The target is a phage tail assembly protein from Microbacteriaceae: MGEVKKPQDHKKKVEVVDGAFRVTVRGIDLTVSKDVMDDFELLDDLAAAQKRDAVRLPSMLHRLVGDDFDRVMDGLRGENGRVSLEEGSAFVKELFEAIAPNS

The starting design is a 74-residue minibinder: SNLSPFQQRQLEAYYDLFAAGDREFAERFRREMLAAPDDDAALRVIARFAADFIQDLMDYLGSPEGKRAARENQ

In silico complex, binder last:
């Protein structure tokens, strides 16, 4: 560990609780299972992104947040009732960043 | 380095994906995975690199090149 961490876990940090990361993104409290990161379907979703195709991003988000998906989508909807590709993509990026906050 | 079986599996799975567009990116990923002291740290490395990977996609989609590609598909 190259950086001293304070004992205050609420300070922009991810908590690890029994097989999952607990994170907050845009004020939304989420639990991301560690098993999702060992999932070939996640790799396949990311491979689509490598081909510059955003079609798998909704599925990737669903896989990462599980049962919280509808709640997350409700939080991302703009005044027009839609979740834009830009907002959805940004949320997925921010979710990964929340799991690794010091990077 | 003493990667756990989990960490080794994750390094092998994600390295090829990250290397497809940028071998220096994948080499940084490998270095950080080799330095990870446990499985949780390794998962955080994966998440960090996945975030950058998504940012690259977002940058492409917003670029003139990406916008031209979208118009050609429509």

The target site has a hydrophobic middle (F21, M37, L46, F96, I99), bordered by K34, acidic D35 and D38, and a stretch bearing Q50 and R52. The binder covers it with helices 1 and 3. All structures and outcomes here are computed predictions, and none has been checked by experiment. Each step alters the template, meaning the best design so far, and is compared with it.

What does I54V do in helix 3, where the isoleucine rests against target M60, V92, K93 and F96?

Predicted binding is about the same, so the template stays. Valine keeps target K93 and F96 but trades M60 and V92 for S89, while binder Q55 gains a hydrogen bond to K93. These shifts may cancel out.

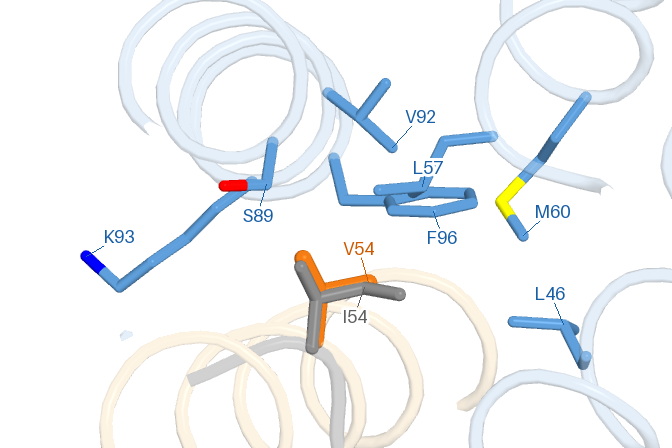
I54V is shown with the old side chain gray, the new one orange, and target residues, including M60, V92, K93 and F96, blue. Dashes in these pictures mark polar contacts in a single prediction; only those that persist from model to model count as bonds in the text.

How does Q55W+E65T fare, given that Q55 lies against target K93 and E65, in helix 4, grazes target R52?

It ranks worse. Tryptophan still meets only K93, and threonine makes no lasting contact. Glutamine and glutamate may better suit these positively charged neighbours.

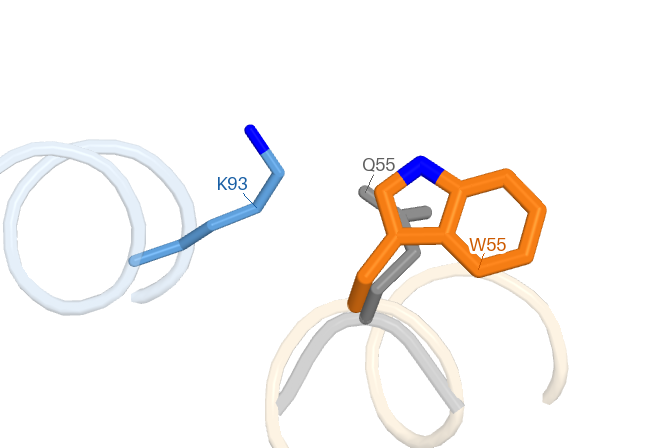
Q55W appears beside target K93.

What follows from G21H+I54Y, which changes a helix 1 glycine skimming target Q50 and the isoleucine beside target F96?

Predicted binding is far weaker, and the binder cannot be placed reliably. Tyrosine may be too large for this hydrophobic spot, though the histidine could also be responsible.

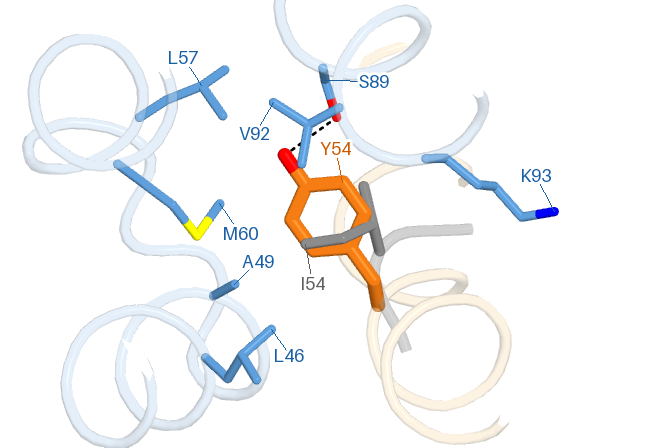
I54Y is drawn among target L57, M60, V92 and K93.

What about Q10L+A50I, where Q10 in helix 1 hydrogen-bonds to target D38 and A50 in helix 3 touches target F96?

This pair ranks better and becomes the template. Leucine leans on D38 without the hydrogen bond, and isoleucine reaches target L46 as well as F96. Binder L17 adds a backbone hydrogen bond to target Q50, and binder Q55 bonds to target K93. Fuller hydrophobic packing is a plausible reason, but neither substitution is tested alone.

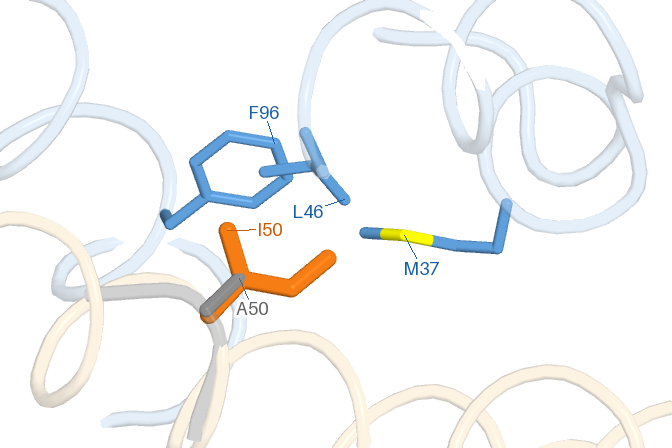
A50I sits near target M37, L46 and F96.

How does F6R+A47F compare, with F6 in helix 1 lying on target D38, and A47 in helix 3 on target F96 and I99?

It underperforms in silico. Arginine forms salt bridges with target D35 and D38, while binder R9 loses its own to D38. The new phenylalanine additionally reaches target F21, V32, V36 and M37. More contact need not mean a better fit, and the ring may crowd a space suited to alanine.

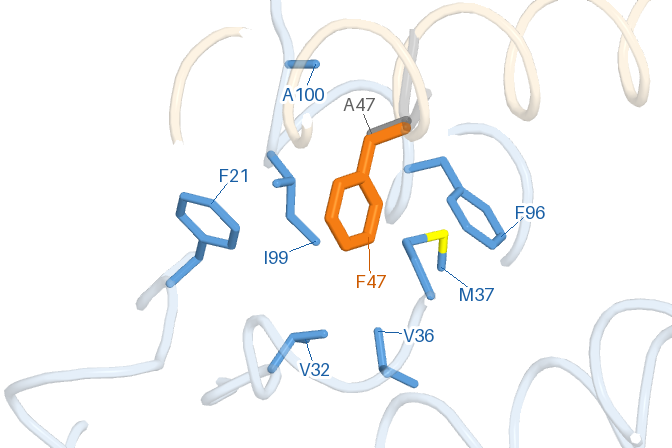
A47F is pictured with target F21, V32, V36, M37, F96 and I99.

What comes of L43M+A69Y, when binder L43 in helix 3 nestles against target F21, K34 and M37, and A69 in helix 4 has no stable contact?

The variant is a poorer predicted binder. Methionine keeps the same partners and tyrosine finds target R52, but binder Q55 loses its hydrogen bond to target K93. That loss may contribute, and either substitution could cause it.

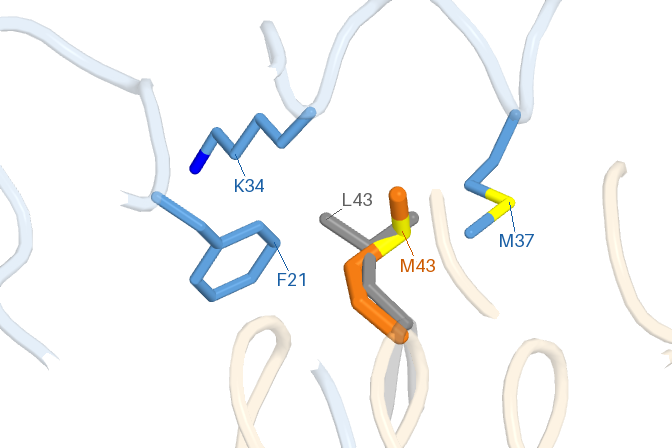
L43M faces target F21, K34 and M37.

And L43E+A51N, which replaces the same leucine and a helix 3 alanine touching target F96?

It ranks far worse, with no dependable model of the complex. Putting charged and polar groups against hydrophobic surface probably costs them their water with little in return.

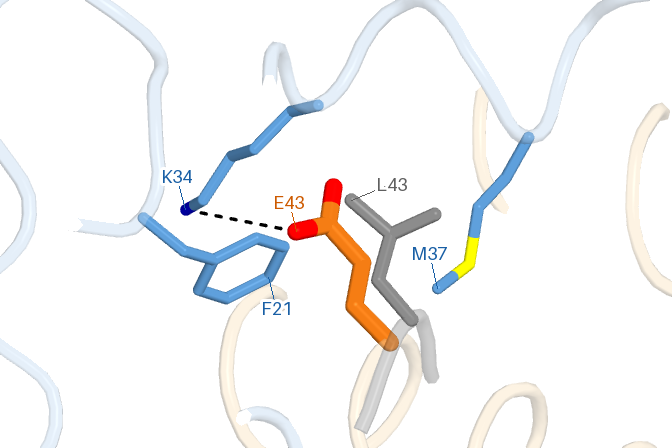
L43E is shown by target F21, K34 and M37.

What does L43W do on its own, in place of the leucine against target F21, K34 and M37?

Predicted binding is weaker. Tryptophan retains those neighbours and binder I46 gains contact with M37, so the contacts do not explain the drop. Leucine's shape may simply fit better.

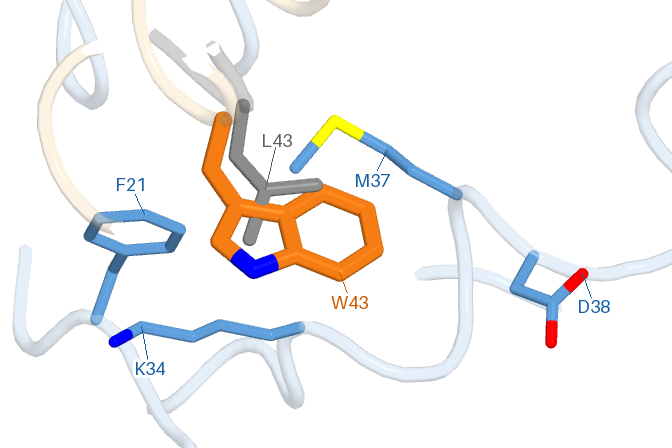
L43W appears with target F21, K34, M37 and D38.

What happens with L61Y, at a helix 3 leucine that only brushes target R52 and A54?

The design is predicted to bind worse. Tyrosine settles against R52 and leaves A54, which offers no clear explanation.

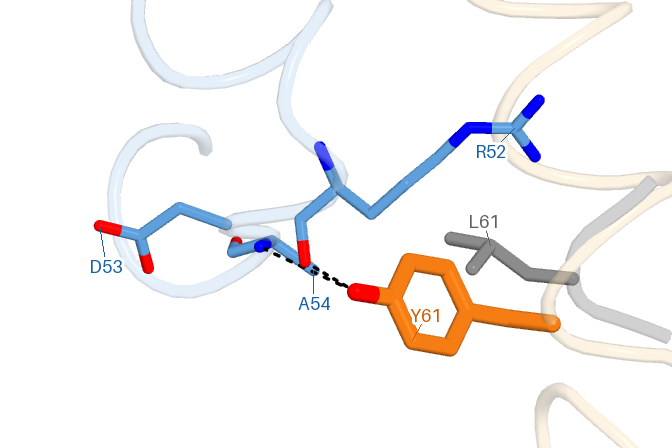
L61Y lies near target R52, D53 and A54.

Where does L10E+I50Y land, given that L10 touches target D38 and I50 spans target L46 and F96?

It ranks about level and is not kept. Tyrosine extends to target M37, L42 and M60, while glutamate puts a negative charge beside D38. Added packing may be offset by repulsion.

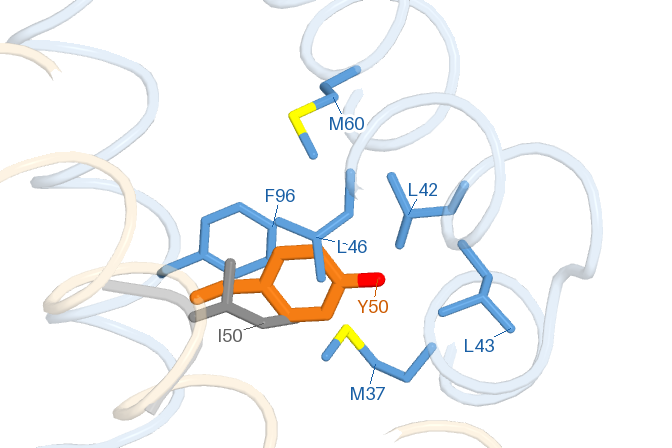
I50Y is drawn with target M37, L42, L46, M60 and F96.

What is the effect of F6R+R48Q, where F6 rests on target D38 and R48 in helix 3 just reaches target A100 and N102?

Predicted binding is stronger, and both substitutions enter the template. R6 again bridges target D35 and D38 as binder R9 loses its bridge. Glutamine sits against A100, and binder R44 picks up target P101. Since F6R appears in both pairs, A47F looks like the earlier liability, though the credit here cannot be divided.

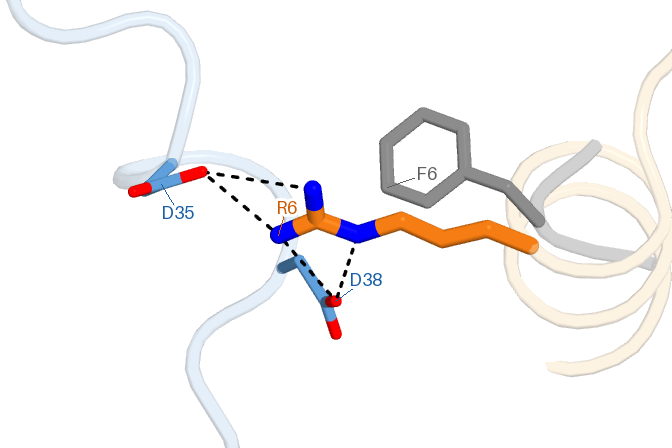
F6R is seen beside target D35 and D38.

How does the design respond to F53V, which removes a helix 3 ring lying across target L46, A49 and Q50?

It outperforms the template in silico and replaces it. Valine keeps the same partners. Binder Y14 and F18 gain contact with target L46 and binder D56 forms a salt bridge with target R52, although binder A51 leaves target E97. The smaller side chain probably lets its neighbours settle closer.

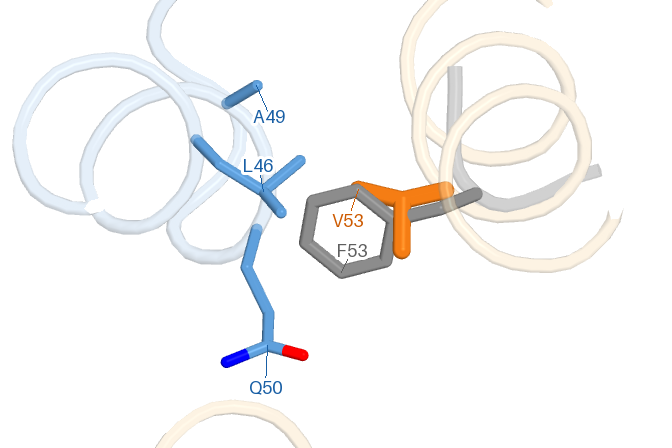
F53V is set against target L46, A49 and Q50.

What if R6A takes away the arginine that pairs with target D35 and D38?

Predicted binding hardly changes, and the template keeps R6. Alanine has no persistent contact, so these salt bridges seem to add little, as is common for exposed charges. The gain from F6R+R48Q may owe more to the glutamine or to removing phenylalanine.

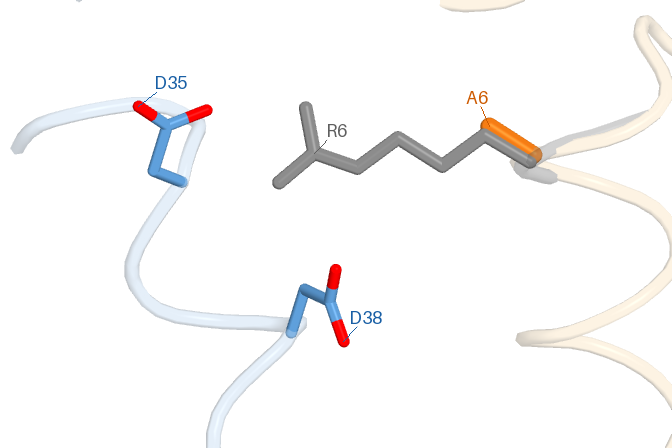
R6A is displayed with target D35 and D38.

What about R6K+F18I, which changes that arginine and a helix 1 phenylalanine touching target L46?

This pair ranks worse. Lysine keeps a salt bridge only to target D35. Isoleucine leaves L46 and makes a backbone hydrogen bond to target Q50 as binder L17 loses its own, and binder Y14 stops packing against target M37. Because alanine is tolerated at position 6, F18I is the likelier cause.

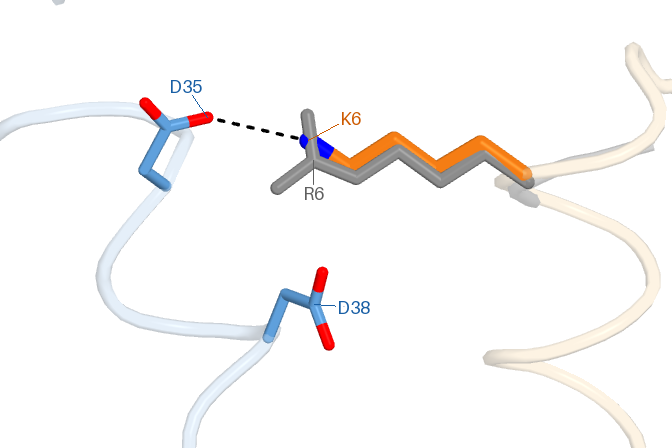
R6K appears next to target D35 and D38.

How does Y14W+D40R turn out? In helix 1, Y14 hydrogen-bonds to the target M37 backbone and contacts target M37, L43 and L46, while D40 in helix 3 forms a salt bridge with target K34.

It is predicted to bind worse. Tryptophan preserves the hydrogen bond but shifts its packing from M37 to target L42. Arginine turns to target F21 and the G19 backbone, and K34 ends up near the like charge of binder R6. The poorer charge pairing may matter, though the tryptophan could contribute too.

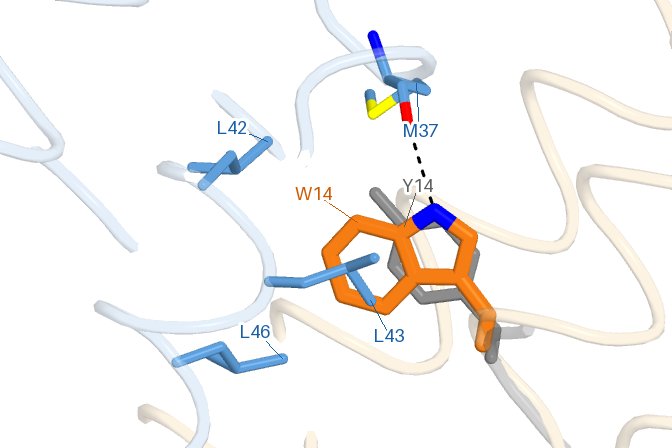
Y14W is shown among target M37, L42, L43 and L46.

What does L57W bring, at a helix 3 leucine surrounded by target A49, R52, D53, A54 and L57?

The result is a poorer predicted binder. Tryptophan exchanges target R52, D53 and A54 for V55 and L85, and binder Y14, F18 and V53 all lose target L46. The large ring seems to disturb packing well beyond its own position.

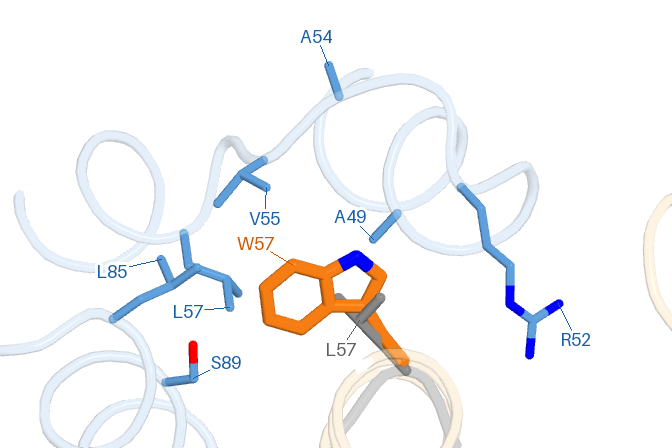
L57W is pictured near target A49, R52, V55, L57 and L85.

How does L43Y+A47I perform, with binder L43 against target F21, K34 and M37, and A47 against target F96 and I99?

It underperforms in silico. Tyrosine loses F21, isoleucine spreads to target F21, M37 and A100, and binder R44 parts from F21 and I99. Crowding would fit the other enlargements at these positions.

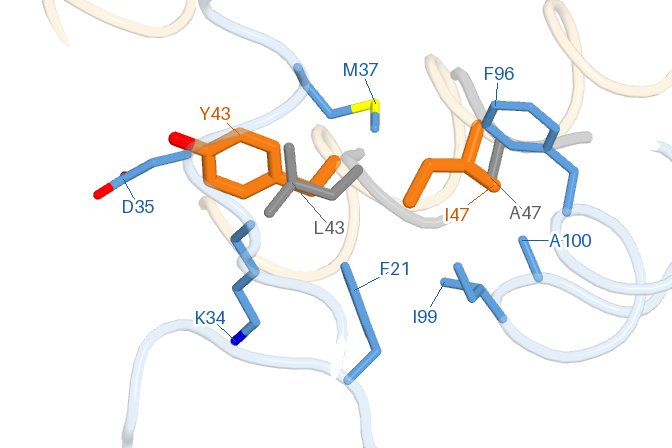
L43Y+A47I is drawn with target F21, K34, M37, F96 and I99.

What does Y14I do, replacing the tyrosine that bonds to the target M37 backbone and lies on target M37, L43 and L46?

Predicted binding is far weaker. Isoleucine keeps the leucines but loses M37 and the hydrogen bond. Binder L17 also loses its bond to target Q50, binder F18 leaves target L46, and binder I46 leaves M37. The tyrosine probably anchors helix 1.

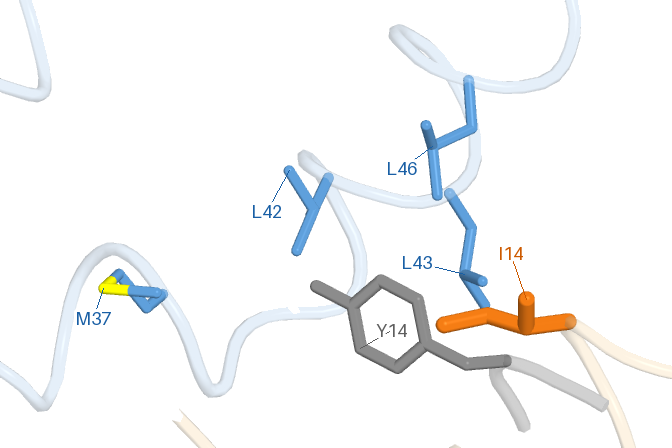
Y14I is seen with target M37, L42, L43 and L46.

The best design overall carries F6R+Q10L+R48Q+A50I+F53V and ranks far better than the start, with a confidently predicted interface: SNLSPRQQRLLEAYYDLFAAGDREFAERFRREMLAAPDDDAALRVIAQFIADVIQDLMDYLGSPEGKRAARENQ

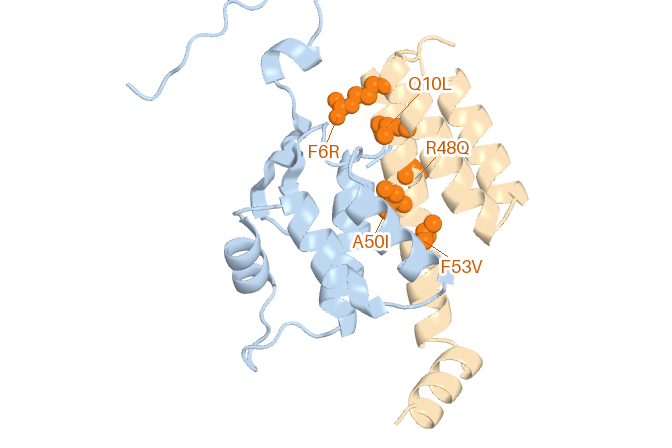
The whole final complex shows the target in pale blue, the binder in pale orange and the side chains that differ from the start as orange spheres.

What, then, does this target want from a binder?

The predictions favor closely fitted hydrophobic side chains over target M37, L46 and F96. On binder helix 1, that means tyrosine at 14, which combines packing with a hydrogen bond to the target backbone, supported by L17 and F18. On helix 3, they favor leucine at 43 and 57, alanine at 47, a larger hydrophobic residue such as isoleucine at 50, compact valine at 53, and isoleucine or valine at 54.

Around the edge, the favored design pairs binder D40 and D56 with target K34 and R52 and has glutamine at 48 and 55, while a positive charge at 6 appears optional. The predictions argue against removing the ring at 14 or adding bulk at 43, 57 or 61. Less directly, from paired substitutions, they discourage large side chains at 47 and 54 and charged or polar ones at 43 and 51.